# Side-chain swaps in a nanobody against a SnoaL-like protein

The starting design was a 120-residue nanobody set against a largely loop-built surface of a bacterial SnoaL-like domain-containing protein. Every structure and outcome described here came from computation rather than experiment.

Target sequence: MTDLNTIAQNYITAWNEGDADRRQALLEATFTEDVSYRDPIMQGDGHDGVAALIDGVQQRFAGFRFSLKGKPDGFADTIRFSWNLGPEGTESVIEGTDIGVIENGRLKSVTGFLDKVPAQ

Starting nanobody, numbered sequentially along the chain: EVQLVESGGGLVQPGGSLTLSCAASGFTFRIFFEAWYRQAPGKKRELVAGILRSGSLYYDDSVKGRFTISRDNAKNSVYLQMNSLRAEDTAVYYCARFYQRGGYDFFFVWGQGTLVTVSS

Structure prediction before any mutation:
């Protein structure tokens, strides 16, 4: 099993990759072909579905970057990790925590929660 | 409804200075991020400088120490002071505001752009 830190960092790298070809390679290395992604805002299935979500987020949050917040943990086939989203080097604008299910070193499912959003 | 109008662009020699201004009108949403972006010919639009609602500042490494972003809330305006200009700073500069309309509805509003040309 690939270690949890590697899985989480590969996930973050994929979400930050703007080049479609490099992103596709990261998706193939990070997610199973039948991956299921859900959070309170969006959902998608398969590499194409996740690619569309990443592209949409990059367009909506232009110039923002994801980064890991703290250290991933997990048990059995489950991983939990938290992340920040905002301009690089500043405080986060959005924070979240993802729960993933790992299959053969790749994420088969991801359920996201938002821990911090811009307040009203 | 919300409009952003940039001004202050022009032709300047290398080493020169310009001040860009961005005036906003018609605002009805909470602003979380105010920023200047630029787009040079043949390149993607890139984040140059920004102010988060907290007052935290972001600068791209290529402009740090030369550019200063500031905000005047009474005039509903944001400024970009550009010093020590270089040929590679030539671009169309856009101001932008990042809003939350409600729930999880996040978006940027963009101005029309102002051209800065740095040339001998």
């Amino acid at each position: 099993m690939t270690d949890l830190n590697t899985i989480a960092q590969n996930y973050i790298t994929a979400w930050n990759e703007g080049d479609a070809d490099r992103r596709q390679a990261l998706l193939e290395a990070t997610f199973t072909e039948d991956v299921s992604y859900r959070d309170p805002i969006m959902q998608g299935d398969g590499h194409d579905g996740v690619a569309a979500l990443i592209d949409g987020v990059q367009q909506r949050f232009a110039g923002f970057r994801f980064s890991l917040k703290g250290k991933p943990d997990g048990f059995a086939d489950t991983i939990r990790f938290s992340w920040n989203l905002g301009p690089e080097g500043t405080e986060s604008v959005i924070e979240g925590t993802d729960i993933g299910v790992i299959e053969n070193g790749r994420l088969k499912s991801v359920t996201g929660f938002l821990d911090k959003v811009p307040a009203q | 409804e919300v409009q952003l109008v940039e001004s202050g662009g022009g032709l300047v020699q290398p080493g020169g200075s310009l001040t860009l201004s961005c005036a906003a009108s018609g605002f009805t949403f909470r602003i979380f991020f105010e920023a200047w972006y630029r787009q040079a010919p043949g390149k993607k639009r890139e984040l140059v400088a920004g102010i988060l609602r907290s007052g935290s500042l972001y600068y791209d490494d290529s402009v740090k120490g030369r550019f200063t972003i500031s905000r005047d809330n009474a005039k509903n305006s944001v400024y970009l002071q550009m010093n020590s200009l270089r040929a590679e700073d030539t671009a169309v500069y856009y101001c932008a505001r990042f809003y939350q309309r409600g729930g999880y509805d996040f978006f940027f509003v963009w101005g029309q752009g102002t051209l800065v040309t740095v040339s001998s």

The binder's Phe33, Phe98, Phe106 and Phe108 gathered around a hydrophobic patch containing the target's Phe61 and Phe64. In CDR2, Ser54 and Ser56 hydrogen-bonded to target Glu91, while CDR1 and CDR3 both reached the target's C-terminal tail, Val117 to Gln120. This design was the first baseline, the best design so far against which a mutant was judged.

## 1. Position 58

Aspartate in place of Tyr58 severely hurt predicted binding. The tyrosine had rested against the target's Pro87, Glu88 and Thr90, and the mutant could not be placed reliably on the target. The swap probably both removed packing surface and brought a negative charge too near Glu88.

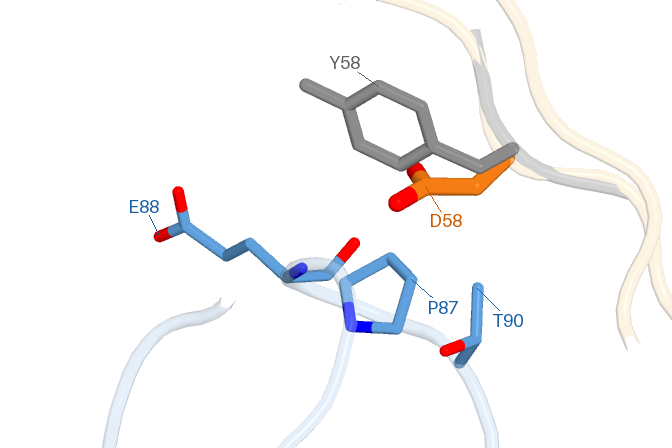
Aspartate (orange) in place of Tyr58 (gray), laid onto the earlier pose beside target Pro87, Glu88 and Thr90 (blue). In every panel, a dashed line is a polar contact in that particular model; the discussion ignores those that don't recur across predictions.

## 2. Position 54

With arginine in place of Ser54, the baseline remained the better predicted binder. Serine's hydrogen bond to target Glu91 was lost, and arginine only grazed that residue and target Gln120. A short, well-placed hydroxyl apparently served better than a complementary charge on a long chain.

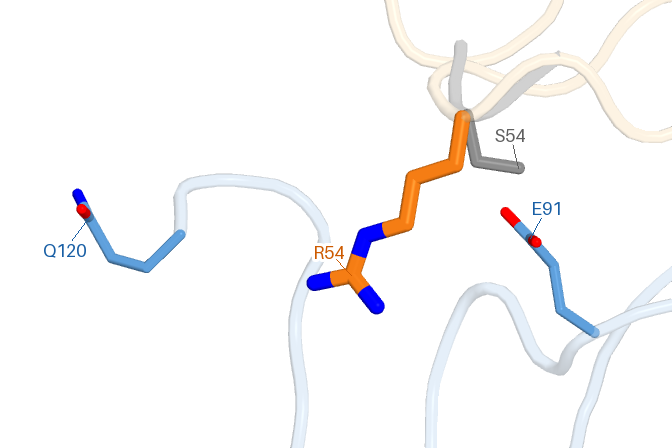
Arginine in place of Ser54, with target Glu91 and Gln120.

## 3. Positions 98, 103 and 104

The mutant with leucine in place of each of Phe98, Gly103 and Tyr104 was predicted to bind better and became the baseline. Leu103 met target Gln120, where glycine had made no steady contact. Leu98 kept target Phe61 but lost Phe64, and Leu104 kept target Ile41, Leu114 and Val117 but lost Pro40. Because the swaps came together, none could be credited alone.

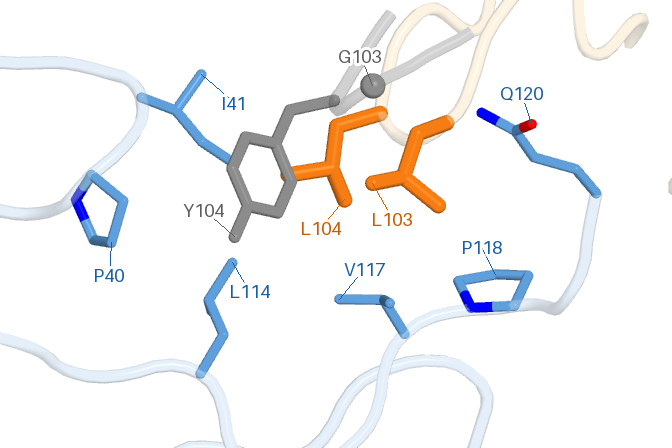
Leucines in place of Gly103 and Tyr104, with target residues including Ile41, Val117 and Gln120.

## 4. Position 32

Leucine in place of Phe32 helped predicted binding and was carried forward. The smaller side chain gave up target Val93 but stayed on Pro118. In CDR3, Gln100 gained a hydrogen bond to the backbone of target Pro118, and Leu98 and Phe106 reached target Phe64 and Ile94, respectively. These gains may have outweighed the loss of binder Arg53's hydrogen bond to target Ala119 and binder Phe108's contact with target Phe61.

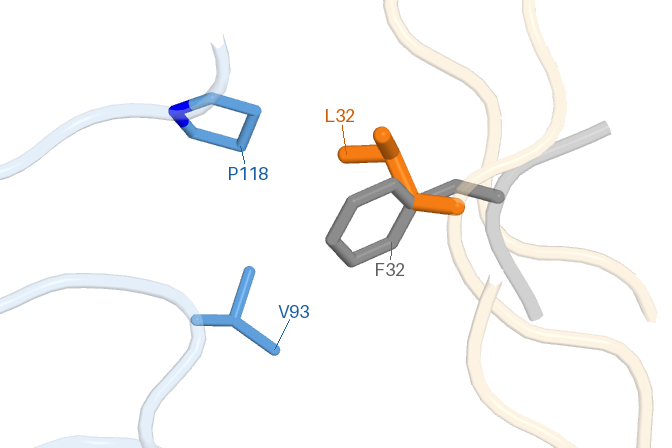
Leucine in place of Phe32, with target Val93 and Pro118.

## 5. Positions 30, 56 and 104

With alanines in place of Arg30 and Ser56 and tryptophan in place of Leu104, the baseline stayed ahead in computed binding. The alanines gave up hydrogen bonds to the target's Ala119 backbone and Glu91, while tryptophan traded target Val117 for Pro40. The missing bonds were a plausible cost, but their effect could not be separated from that of the bulky ring.

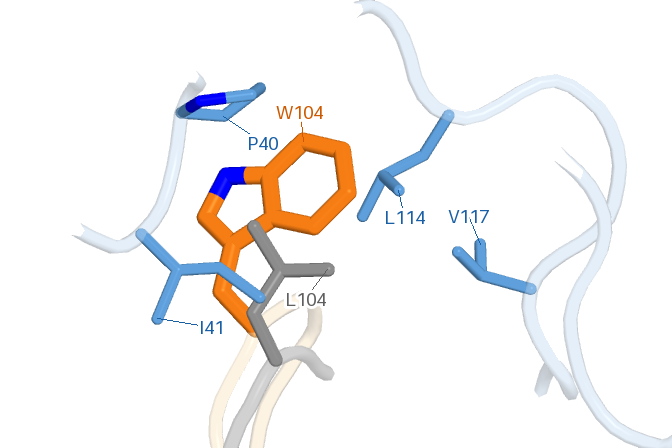
Tryptophan in place of Leu104, with target Pro40, Ile41, Leu114 and Val117.

## 6. Position 33

The mutant with tryptophan in place of Phe33 bound better in the prediction and became the baseline. Both rings lay against the target's Phe64 and Pro87, so no new partner explained the gain. The broader indole may have covered the same nonpolar surface more fully.

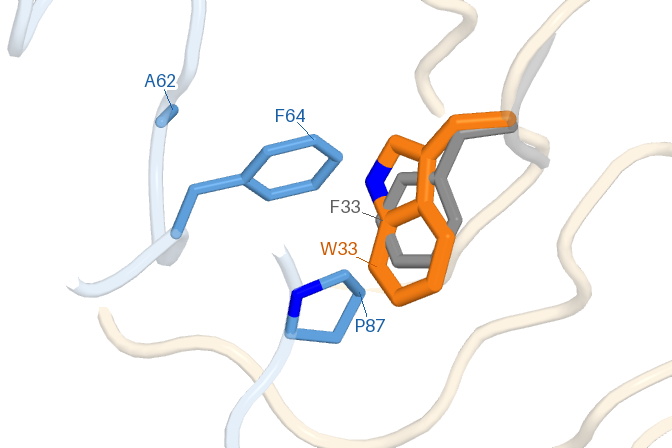
Tryptophan in place of Phe33, with target Ala62, Phe64 and Pro87.

## 7. Position 32

Isoleucine in place of Leu32 left predicted binding essentially unchanged, so leucine stayed. Both isomers touched target Pro118, suggesting that this contact was indifferent to where the side chain branched.

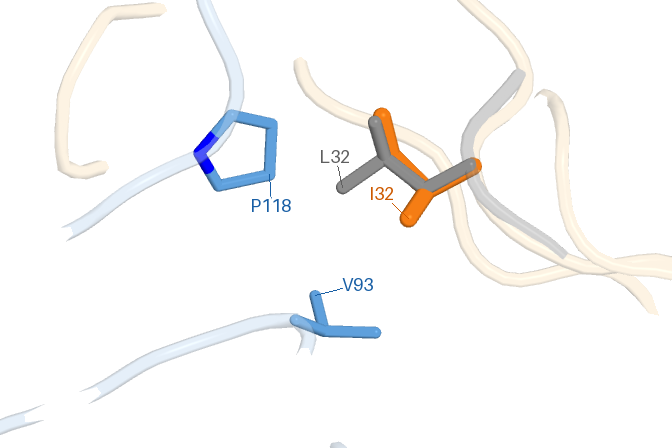
Isoleucine in place of Leu32, with target Val93 and Pro118.

## 8. Positions 32, 100 and 108

With isoleucine in place of Leu32 and valines in place of Gln100 and Phe108, the baseline was roughly matched in modelled binding and was retained. Val100 lost the hydrogen bond to target Pro118, and Val108 kept target Arg60 but lost Ala62. New packing, including Ile32 against target Val93, may have compensated.

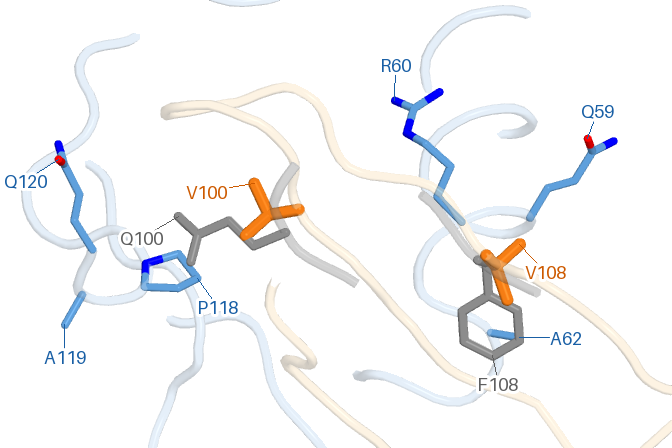
Valines in place of Gln100 and Phe108, with target residues including Arg60, Ala62 and Pro118.

## 9. Position 104

The mutant with tyrosine in place of Leu104 was predicted to bind about as well as the baseline and was not kept. The restored ring added target Pro40 and Leu114 to leucine's partners, Ile41 and Val117. Touching more of this patch brought no evident benefit.

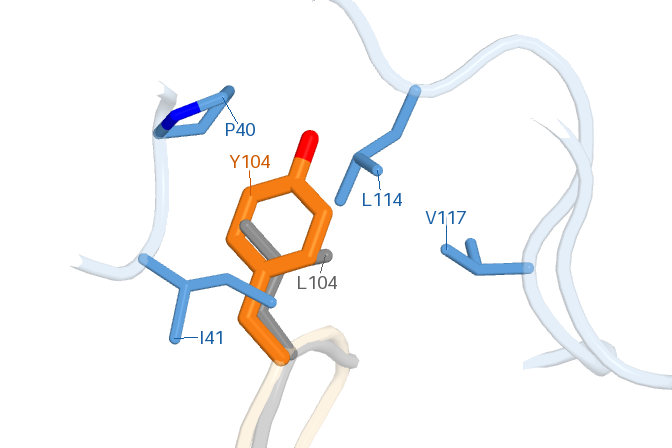
Tyrosine in place of Leu104, with target Pro40, Ile41, Leu114 and Val117.

## 10. Positions 33, 103 and 108

Phenylalanine in place of Trp33, glutamate in place of Leu103 and isoleucine in place of Phe108 together made little difference to predicted binding, and the baseline stood. Phe33 held target Phe64 and Pro87, but Glu103 lost target Val117 and only brushed Gln120, while Ile108 lost target Ala62. The contacts did not explain why these losses, and the removal of a previously helpful tryptophan, carried no clear cost.

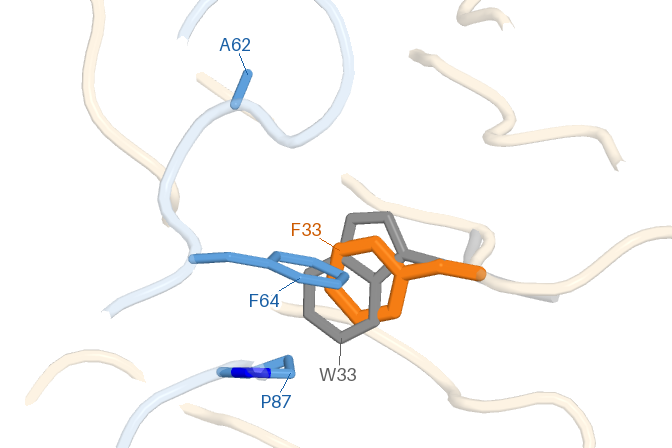
Phenylalanine in place of Trp33, with target Ala62, Phe64 and Pro87.

## 11. Position 58

With arginine in place of Tyr58, the baseline was about equalled as a predicted binder, and tyrosine stayed. Arginine preserved the packing against target Pro87 and Glu88 and formed a salt bridge with the latter. Taken with the aspartate mutant, this suggested that the site needed reach and a compatible charge more than an aromatic ring.

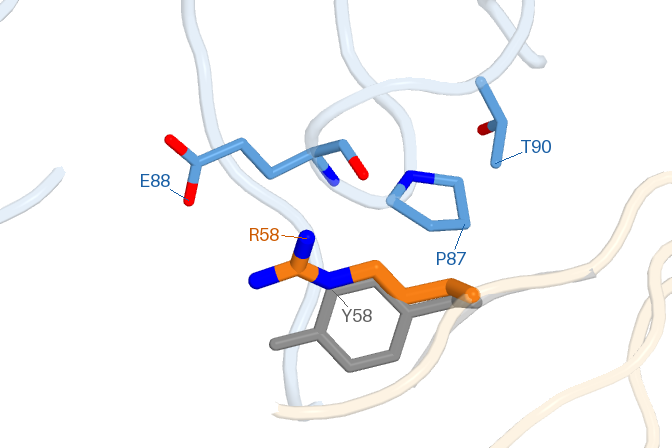
Arginine in place of Tyr58, with target Pro87, Glu88 and Thr90.

## 12. Position 56

The mutant with threonine in place of Ser56 had about the same computed binding and was set aside. Threonine retained a hydroxyl and the hydrogen bond to target Glu91. Its added packing against target Thr90 and Glu91 gave no clear advantage.

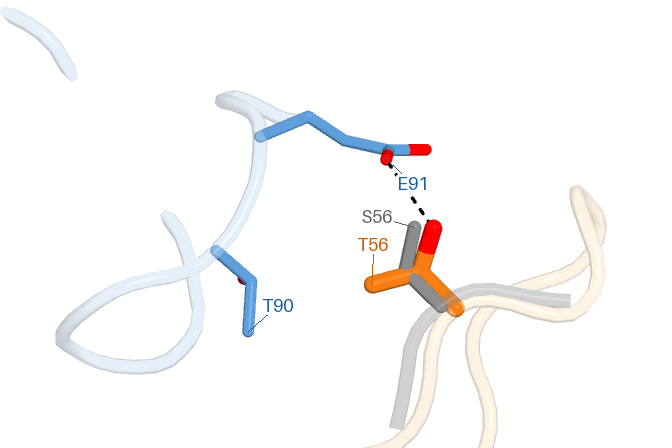
Threonine in place of Ser56, with target Thr90 and Glu91.

## 13. Position 30

Methionine in place of Arg30 scarcely changed predicted binding, and arginine was retained. Methionine lost the hydrogen bond to the backbone of target Ala119 and merely skimmed the tail. That bond therefore seemed to contribute little by itself.

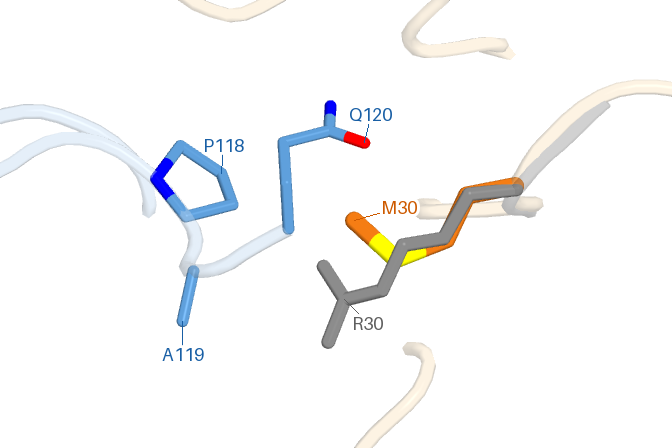
Methionine in place of Arg30, with target Pro118, Ala119 and Gln120.

## 14. Position 102

With alanine in place of Gly102, the baseline was roughly matched in predicted binding and stayed in place. Either residue made only glancing contact with target Gln120, so the added methyl group probably had little to act on.

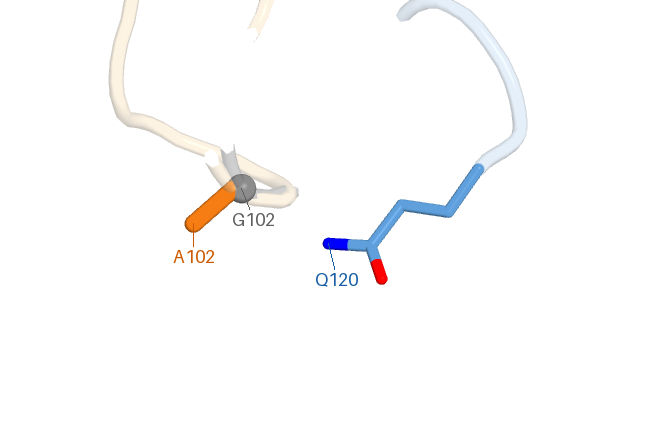
Alanine in place of Gly102, with target Gln120.

## 15. Position 98

The mutant with lysine in place of Leu98 was predicted to bind worse and was dropped. Lysine kept target Phe61 and hydrogen-bonded to the backbone of Arg60, but lost Phe64, and binder Phe106 came away from target Ile94. The new bond probably could not repay the lost packing and the cost of placing a charge beside a hydrophobic patch.

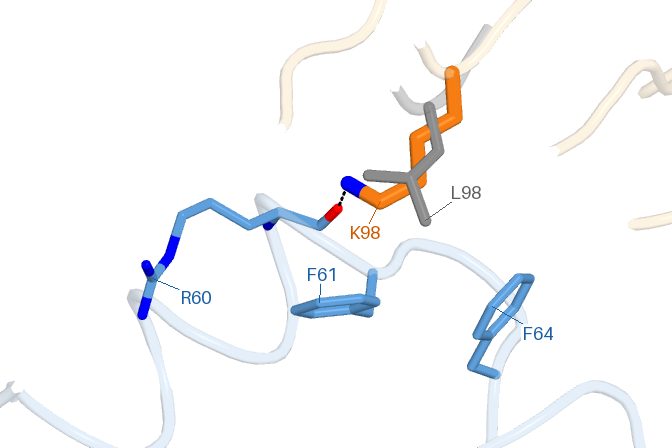
Lysine in place of Leu98, with target Arg60, Phe61 and Phe64.

## 16. Position 33

Lysine in place of Trp33 greatly hurt predicted binding, so tryptophan stayed. The ring had covered target Phe64 and Pro87, whereas the mutant gave no dependable bound structure. A flexible, charged chain was presumably a poor substitute for the flat nonpolar face of tryptophan or phenylalanine.

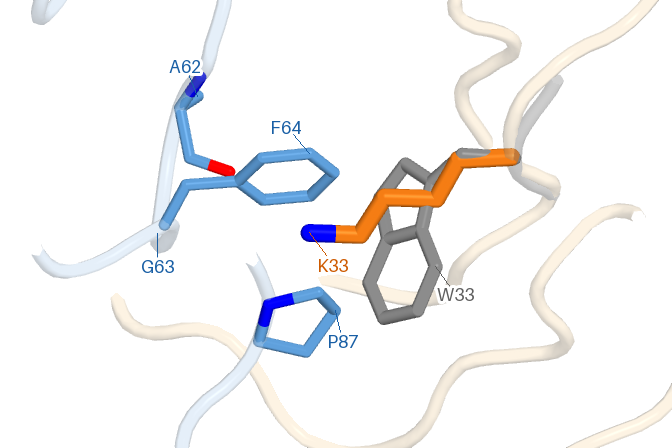
Lysine in place of Trp33, laid onto the earlier pose beside target Ala62, Gly63, Phe64 and Pro87.

## 17. Position 57

With phenylalanine in place of Leu57, modelled binding was about level with the baseline, which was kept. Both side chains sat at the edge of the interface, hardly reaching target Thr90, so the ring apparently found nothing more to cover.

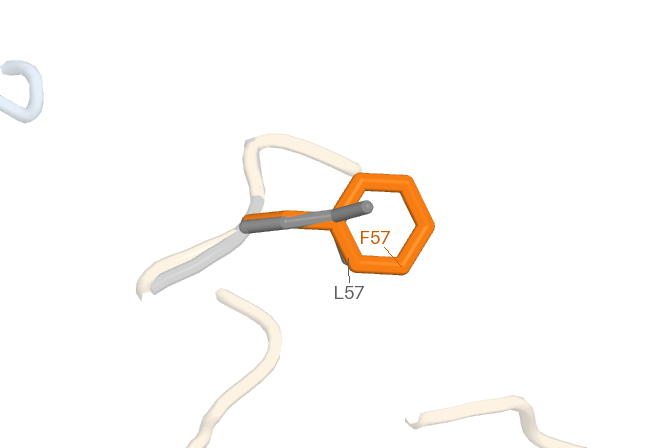
Phenylalanine in place of Leu57, with no target residue near enough to be drawn.

## The final design and what the target favored

The best design was mutant 6, which was predicted to bind far better than the start and had a confidently modelled interface. It carried leucine in place of Phe32, Phe98, Gly103 and Tyr104, and tryptophan in place of Phe33.

Final sequence: EVQLVESGGGLVQPGGSLTLSCAASGFTFRILWEAWYRQAPGKKRELVAGILRSGSLYYDDSVKGRFTISRDNAKNSVYLQMNSLRAEDTAVYYCARLYQRGLLDFFFVWGQGTLVTVSS

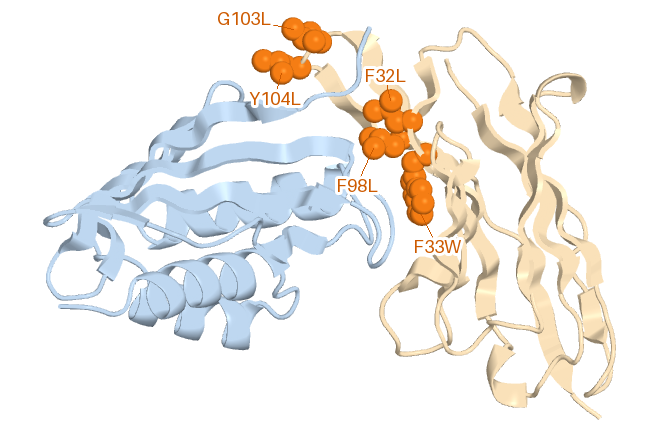
The final complex, with the target pale blue, the binder pale orange and side chains that differ from the start as orange spheres.

The predictions favored nonpolar cover for the target's Phe61, Phe64 and Pro87, supplied by an aromatic ring at binder position 33, preferably tryptophan, and a hydrophobic residue such as leucine at 98. Along the target's acidic loop, they favored tyrosine or arginine at binder position 58 beside target Glu88, and small hydroxyl side chains at 54 and 56 facing target Glu91. Against target Pro118, they favored leucine or isoleucine at binder position 32. Binder positions 30, 57, 102 and 104 tolerated the single swaps tried.

The choices the predictions disfavored were lysine at binder position 33 or 98, aspartate at 58, arginine at 54, and the combination of alanines at 30 and 56 with tryptophan at 104.